Researcher: The target is D,D-heptose 1,7-bisphosphate phosphatase from Hypericibacter: MGHPLHANGCWFERRLSVASARESSALFLDRDGVVIEDEGYLADPKKVRLIPGAREALVVARAKGWHVALVTNQSGIGRGMYGWNEFAAVQAAMMAALGDAAATIELVAACPHYPSHPWRKPEPGMILAALQALGADPAKSWMVGDKAADLKAGRAAKLAGGFIVGTGEGRNERAGAMACGGNGFALRSIDSIAALGPWLKGAGAS

The starting design is a 71-residue minibinder: MDYSKLSNKEIQRLFERFEKLIEEKGEEGEKEVEARFEDFDKKKGLPPEFLRALTISKGKLRELRRALAAQ

In silico complex, binder last:
Amino acid sequence: MGHPLHANGCWFERRLSVASARESSALFLDRDGVVIEDEGYLADPKKVRLIPGAREALVVARAKGWHVALVTNQSGIGRGMYGWNEFAAVQAAMMAALGDAAATIELVAACPHYPSHPWRKPEPGMILAALQALGADPAKSWMVGDKAADLKAGRAAKLAGGFIVGTGEGRNERAGAMACGGNGFALRSIDSIAALGPWLKGAGAS
Amino acid sequence: MDYSKLSNKEIQRLFERFEKLIEEKGEEGEKEVEARFEDFDKKKGLPPEFLRALTISKGKLRELRRALAAQ
């Protein structure tokens, strides 16, 4: 059995167990710089480190009944720096570090293509495919990323809004990301994924 | 700059900049990038990920030139 590759060469994996989210809302998360530290060309599972608060944010999202999906550009694969076997090993290490919270992540989409592809952020293809597979309402869903391309992908998918984090590339990318706001796309700047739990519990999520 | 000290993320950014340079400047960018690759060939102690990225990028540049020469 091979990796869960879509016909277009992207990774597209439903991590099904039983009944998942009870809401139509979805949280789309970048991986590098949002859930795990951004190492560049990350191919070594021993270098996986969770961003503080990632586990807790996923626990709250599950308790609130939200769908959660990872949507990640993996251009290192398209460039030939590493392959899907290395990606899978890194994913397994991340899921192990997340422990029981890993079950919150219902879907993983990863685009290996470079420099462009309809699924490569800032294009919305991964988000759109995930919305359809999850049955999620884009108008109730949010993107969380560390780059302007993440927010642009969320806006292009007509999501309700996006968060730019301060981890990963976020400090360097904040000005460009904040320019994505307006016309029905809410934009928030947060220090890290750790701020999502409180947000999900409060009025912002409703 | 001491390229032997670059992190993997810095290596990624560096080679992405080379690709943009080629895309934006065409032949002038290709010549500039090739000169940089020749300088890197003279250096010792480059990180393994740097050497891998360099090898891949040199191959892509060579393929680009072959394709253009065939037109």

What is the site like?

Modeller: Mostly loops. The target offers acidic Asp38 and Glu169, basic Arg79, Arg120 and Lys147, and packing surfaces at Tyr41, Met81, Tyr114 and Pro115. All structures here are modelled, and their binding effects are predicted, not measured. The starting design has no reliable placement on the target.

Researcher: With Lys9Arg, Glu19Asp and Glu49Asp, how does the binder compare with the start?

Modeller: It is predicted to bind better and becomes the working design. In binder helix 1, Arg9 rests against the target's Asp38, while Asp19 forms a salt bridge with target Arg79 and touches Tyr114. In helix 3, Asp49 meets the target's Met81. The replacements come together, so none gets individual credit.

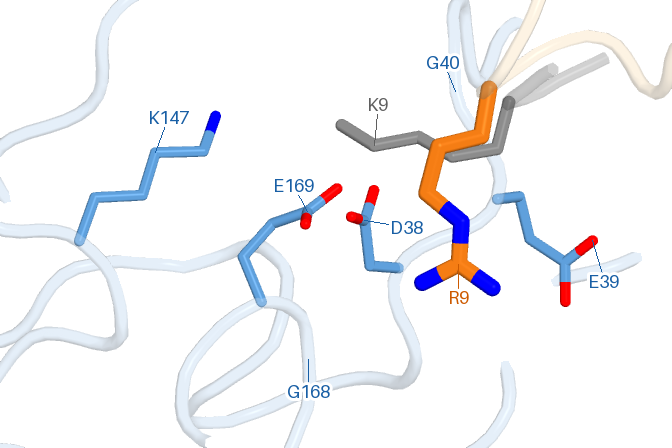
Lys9Arg near target Asp38 and Glu169, with the old side chain gray, the new one orange and target residues blue. Only one of the repeated predictions is pictured each time, with dashes for its possible hydrogen bonds; the discussion ignores those that don't recur across predictions.

Researcher: Does Arg52Ala disrupt association?

Modeller: Yes, severely, in the prediction, so Arg52 stays. From helix 3 it lies against the target's Met81, whereas the mutant finds no convincing pose. Alanine is probably too short to supply that packing.

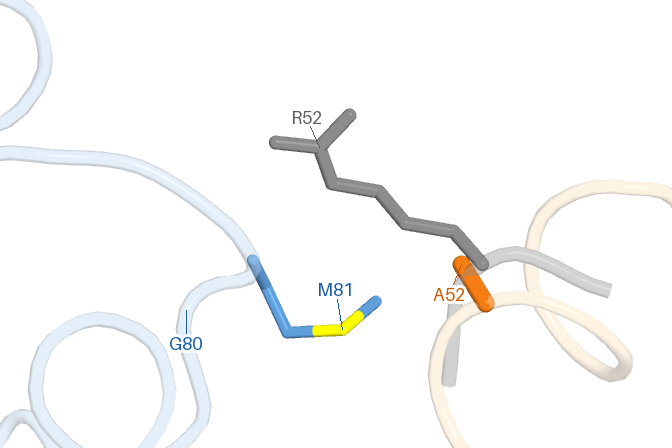
Arg52Ala beside target Gly80 and Met81.

Researcher: How would you categorise Gln12Ile?

Modeller: As strongly affinity-reducing in the model, and it is dropped. Gln12, in helix 1, packs against the target's Tyr41 and hydrogen-bonds to its backbone. Isoleucine's side chain cannot make that bond, which may explain why the placement becomes uncertain.

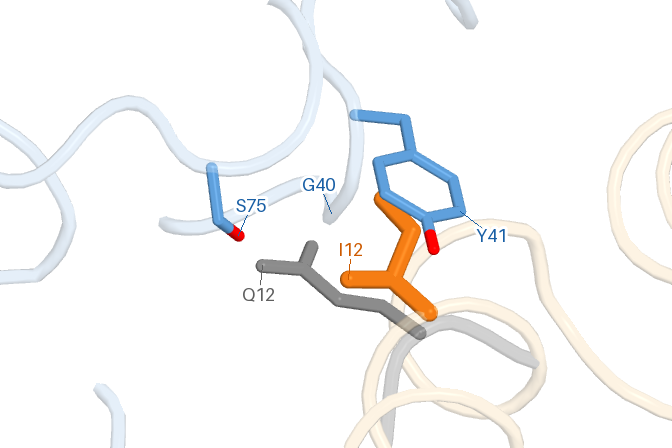
Gln12Ile overlaid on the earlier pose, near target Gly40 and Tyr41.

Researcher: Would Asn8Arg be a gain or a loss?

Modeller: A large predicted gain, and it is kept. Asn8, in helix 1, only grazes the target's Glu39, Gly40 and Tyr41. Arginine settles against the latter two, plausibly through its longer reach. Elsewhere, binder Arg9 gains a salt bridge to target Glu169 and a hydrogen bond to the Gly168 backbone, and binder Ile22 meets target Pro115.

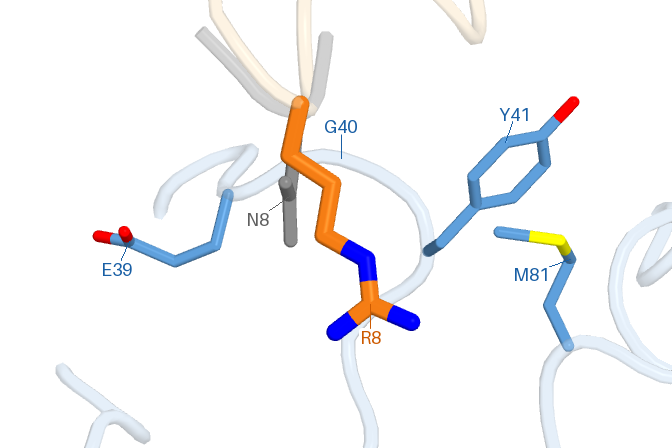
Asn8Arg beside target Glu39, Gly40 and Tyr41.

Researcher: After Glu16Asp and Glu30Leu, how does binding compare?

Modeller: It is computed to be better, and both carry forward. Either acid at position 16, in helix 1, pairs with the target's Lys147. Position 30, in helix 2, makes no lasting target contact before or after. These contacts don't explain the improvement.

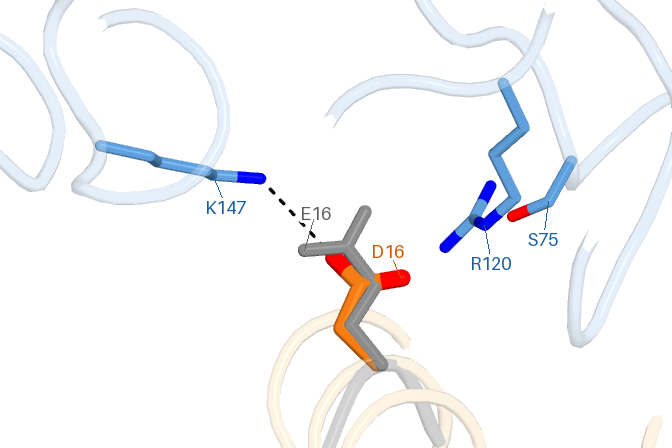
Glu16Asp near target Arg120 and Lys147.

Researcher: Do Arg9Gln and Phe15Leu disrupt association?

Modeller: Yes, predicted binding is weaker, so neither helix 1 replacement stays. Gln9 hydrogen-bonds to the target's Asp38 backbone but gives up arginine's salt bridges to Asp38 and Glu169 and its bond to Gly168. Leu15 keeps phenylalanine's contact with target Arg79 and adds Tyr41. Some new packing appears elsewhere, while binder Arg52 leaves target Met81. The lost charge pairing is a plausible cause, though it isn't isolated.

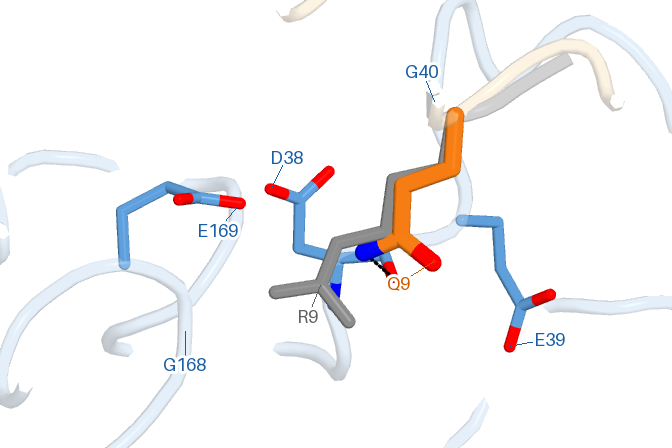
Arg9Gln near target Asp38, Gly168 and Glu169.

Researcher: Which category fits Asp49Glu with Lys60Arg?

Modeller: Sharply affinity-reducing, by prediction, so the working design stands. In helix 3, Asp49 touches the target's Met81, and Lys60 lies along target Tyr114 and Pro115. The mutant preserves both charges yet has no dependable pose, suggesting that size or shape matters at one position or both.

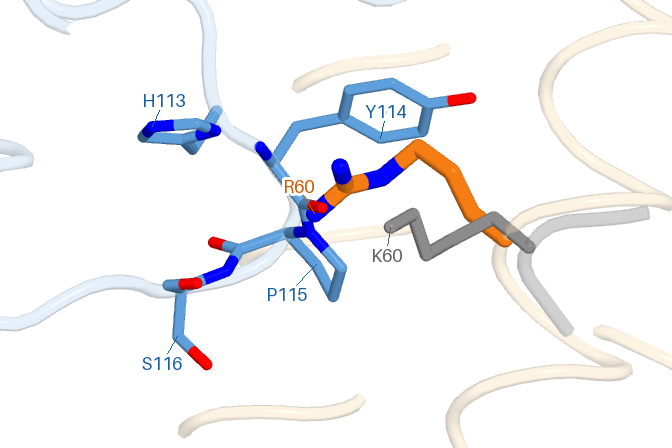
Lys60Arg overlaid on the earlier pose, beside target Tyr114 and Pro115.

Researcher: Are Arg9Trp, Asp19Glu and Arg52Pro a gain or a loss?

Modeller: A large predicted loss, and all are discarded. In the working design, Arg9 pairs with the target's acids, Asp19 with its Arg79 and Arg120, and Arg52 contacts its Gly80 and Met81. The mutant cannot be placed reliably. Tryptophan removes a charge, glutamate lengthens a side chain, and proline can break a helix, so any could contribute.

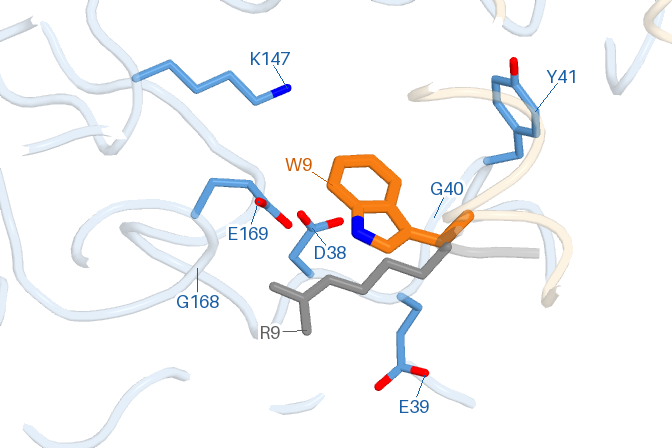
Arg9Trp overlaid on the earlier pose, near target Asp38 and Glu169.

Researcher: How does Asp19Met alone compare with the working design?

Modeller: It is expected to bind far worse, so Asp19 remains. Aspartate bridges to the target's Arg79 and Arg120 while nestling against Tyr114 and Pro115. With methionine, no clear pose emerges. Hydrophobic bulk seemingly cannot substitute for a negative charge beside those arginines.

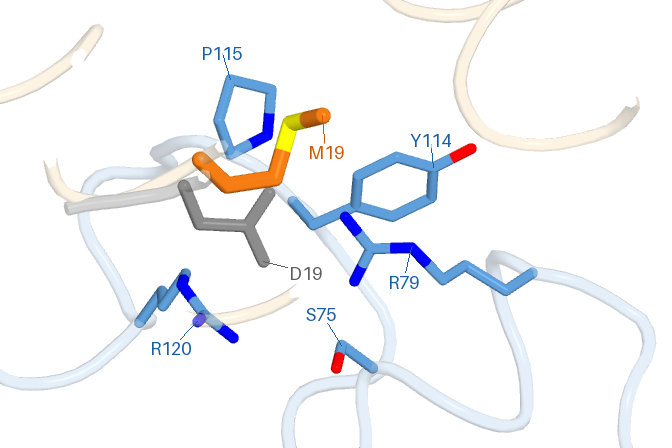
Asp19Met overlaid on the earlier pose, near target Arg79, Tyr114 and Arg120.

Researcher: Do Arg8Ile, Arg9Lys and Glu24Asp disrupt association?

Modeller: Yes, badly, in the model, and none is retained. Along helix 1, Arg8 by now hydrogen-bonds to the target's Tyr41 backbone, Arg9 engages its Asp38 and Glu169, and Glu24 pairs with its Lys152. The mutant's placement is unresolved. Isoleucine cannot make a side-chain hydrogen bond, and the other replacements may misalign their charges, but the effects can't be separated.

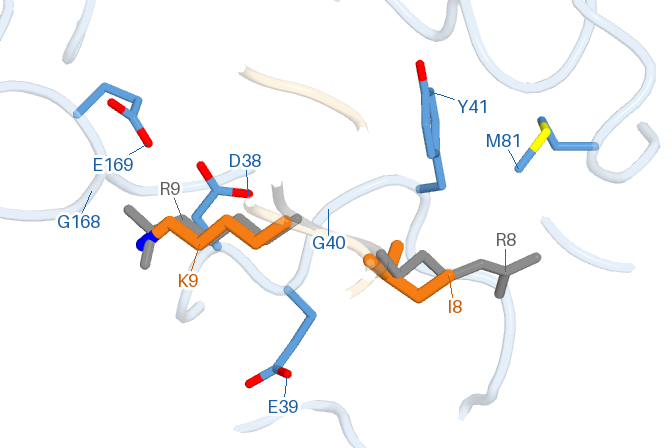
Arg9Lys and Arg8Ile near target Asp38, Tyr41 and Glu169.

Researcher: How would you classify Phe15Pro with Arg52Leu?

Modeller: As greatly reducing predicted affinity, so both are left behind. Phe15 leans on the target's Arg79, and Arg52 on its Gly80 and Met81, while the mutant has no trustworthy pose. Proline could distort helix 1, so this says little about leucine itself.

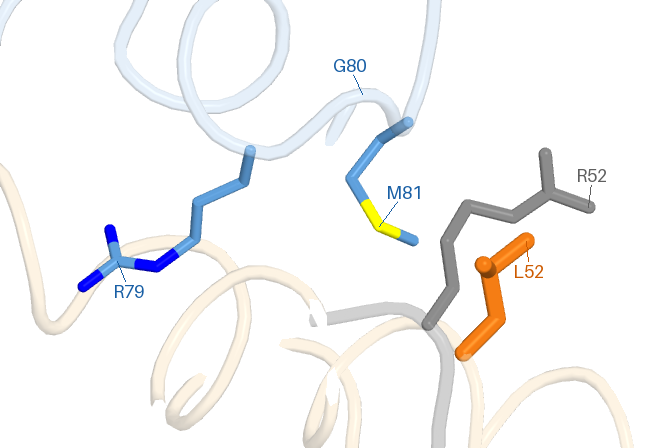
Arg52Leu overlaid on the earlier pose, beside target Gly80 and Met81.

Researcher: Would Phe15Gln be a gain or a loss?

Modeller: A large computed loss, and Phe15 stays. Its ring lies against the target's Arg79, and with glutamine the binder lacks a settled position. Leucine kept that contact earlier, so a nonpolar surface may be what counts.

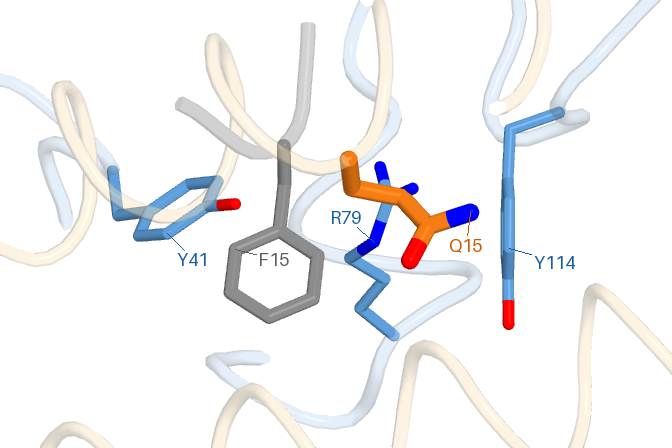
Phe15Gln overlaid on the earlier pose, near target Tyr41, Arg79 and Tyr114.

Researcher: Following Arg8Lys, Asp19Glu and Asp49Glu, how does the binder compare?

Modeller: It is predicted to bind far worse, leaving the working design unchanged. No reliable pose remains to support Arg8's former bond to target Tyr41, Asp19's salt bridges or Asp49's contact with target Met81. Every charge is conserved, which points to side-chain geometry without identifying the position responsible.

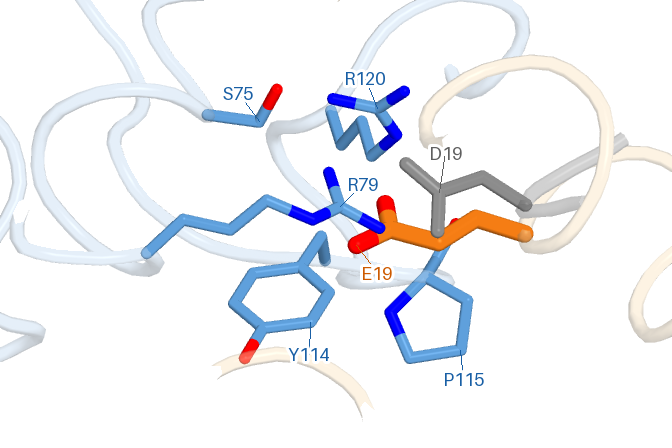
Asp19Glu overlaid on the earlier pose, near target Arg79 and Arg120.

Researcher: Is association disrupted by Gln12Phe and Leu64Val?

Modeller: Yes, heavily, according to the prediction, and neither is adopted. Gln12 bonds to the target's Tyr41 backbone, and Leu64, in helix 3, touches its Pro115. The mutant has no well-defined placement, perhaps because phenylalanine cannot make that bond or valine falls short.

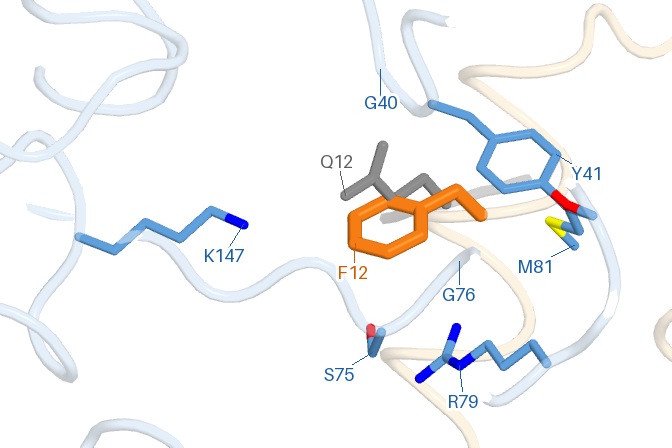
Gln12Phe near target Gly40, Tyr41 and Ser75.

Researcher: What category do Gln12Glu and Glu23Asp fall into?

Modeller: Strongly affinity-reducing, as modelled, so both are dropped. Glutamate resembles Gln12 but lacks its hydrogen-bond donor, which the target's Tyr41 backbone may need. Glu23, in helix 1, touches target Pro122 near the like-charged Glu123, and aspartate retains that charge. With the mutant's pose uncertain, either replacement could be responsible.

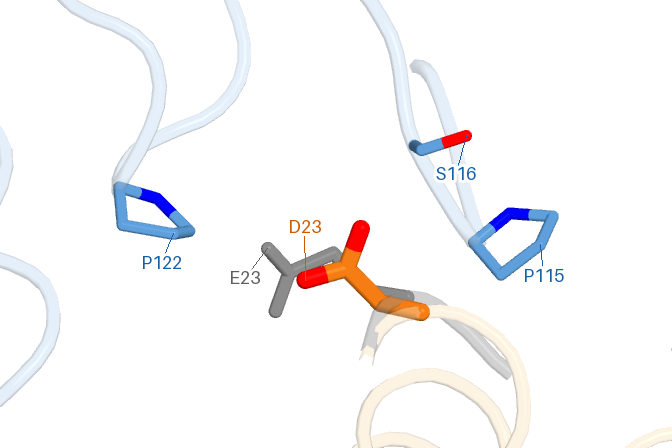
Glu23Asp overlaid on the earlier pose, near target Pro115, Ser116 and Pro122.

Researcher: Would Ile11Leu with Ile56Ala be a gain or a loss?

Modeller: A predicted gain, and both join the working design. In helix 1, Leu11 packs against the target's Tyr41, which isoleucine only brushed. In helix 3, Ala56 keeps the contact with target Arg79, and its backbone now hydrogen-bonds to target Tyr114, perhaps because a smaller side chain allows a closer approach. Binder Asp16 also gains a salt bridge to target Arg120, while Arg9 loses touch with target Gly40.

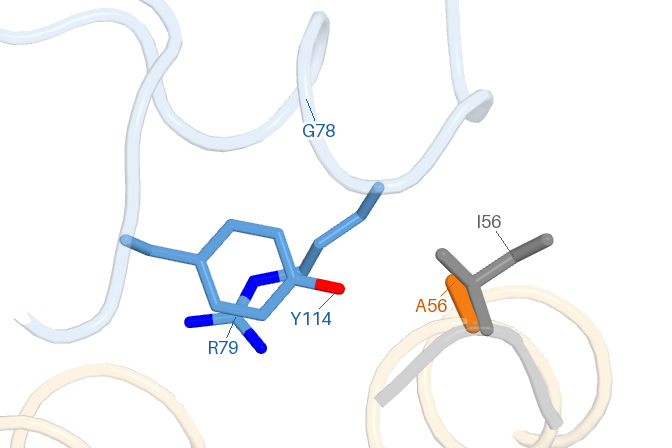
Ile56Ala beside target Arg79 and Tyr114.

Researcher: After Glu23Ser and Arg52Ile, how does binding compare?

Modeller: It is predicted to be better, and both are kept. Ser23 only skims the target's Pro115 and Ser116, giving up Pro122 but possibly relieving repulsion from Glu123. Ile52 loses arginine's contact with target Gly80 but still meets Met81, suggesting this position needs bulk more than charge. Their separate contributions are unknown.

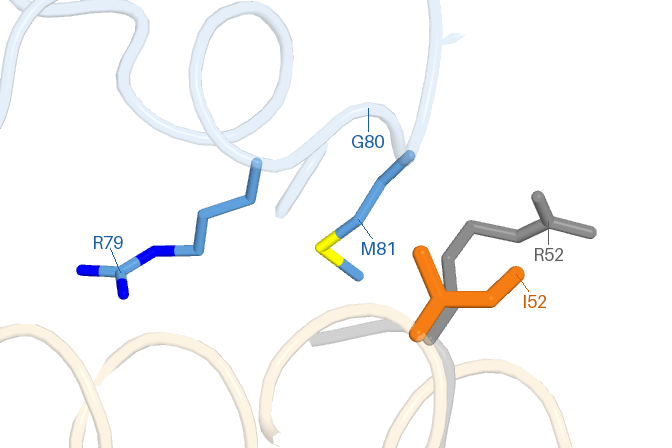
Arg52Ile beside target Gly80 and Met81.

Researcher: Which design is best overall?

Modeller: That mutant, which has a confidently modelled interface and is predicted to bind far better than the start: MDYSKLSRRELQRLFDRFDKLISEKGEEGLKEVEARFEDFDKKKGLPPDFLIALTASKGKLRELRRALAAQ

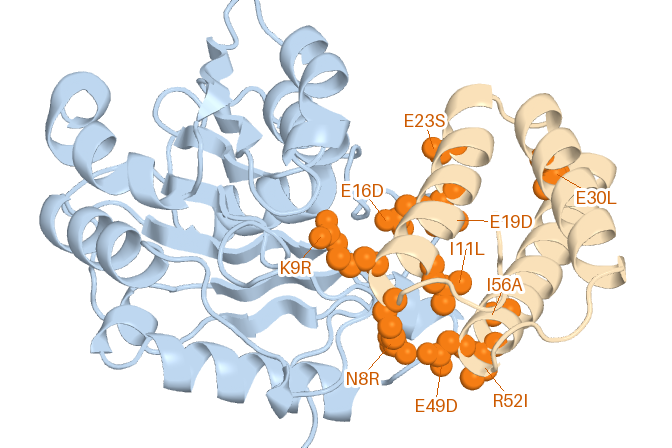
The final complex, with the target pale blue, the binder pale orange and side chains that differ from the start as orange spheres.

Researcher: So what does this target want from a binder?

Modeller: The predictions favor a helix 1 that complements the site's charges: Arg9 and Arg13 toward the target's Asp38 and Glu169 patch, Asp16 and Asp19 toward its Arg79, Arg120 and Lys147 cluster, and Glu24 toward its Lys152. Binder Arg8 and Gln12 hydrogen-bond to the target's backbone around Tyr41, while nonpolar Leu11 and Phe15 cover its Tyr41 and Arg79. In helix 3, they favor Asp49 and a substantial side chain at 52 against target Met81, a small residue at 56, and Lys60 and Leu64 against target Pro115.

They argue against removing the amide at binder position 12, the nonpolar surface at 15, the acid at 19 or the bulk at 52. More tentatively, since the evidence comes from combined replacements, they disfavor helical prolines, an acid at 23, and swaps of interface residues that keep the charge but change the shape.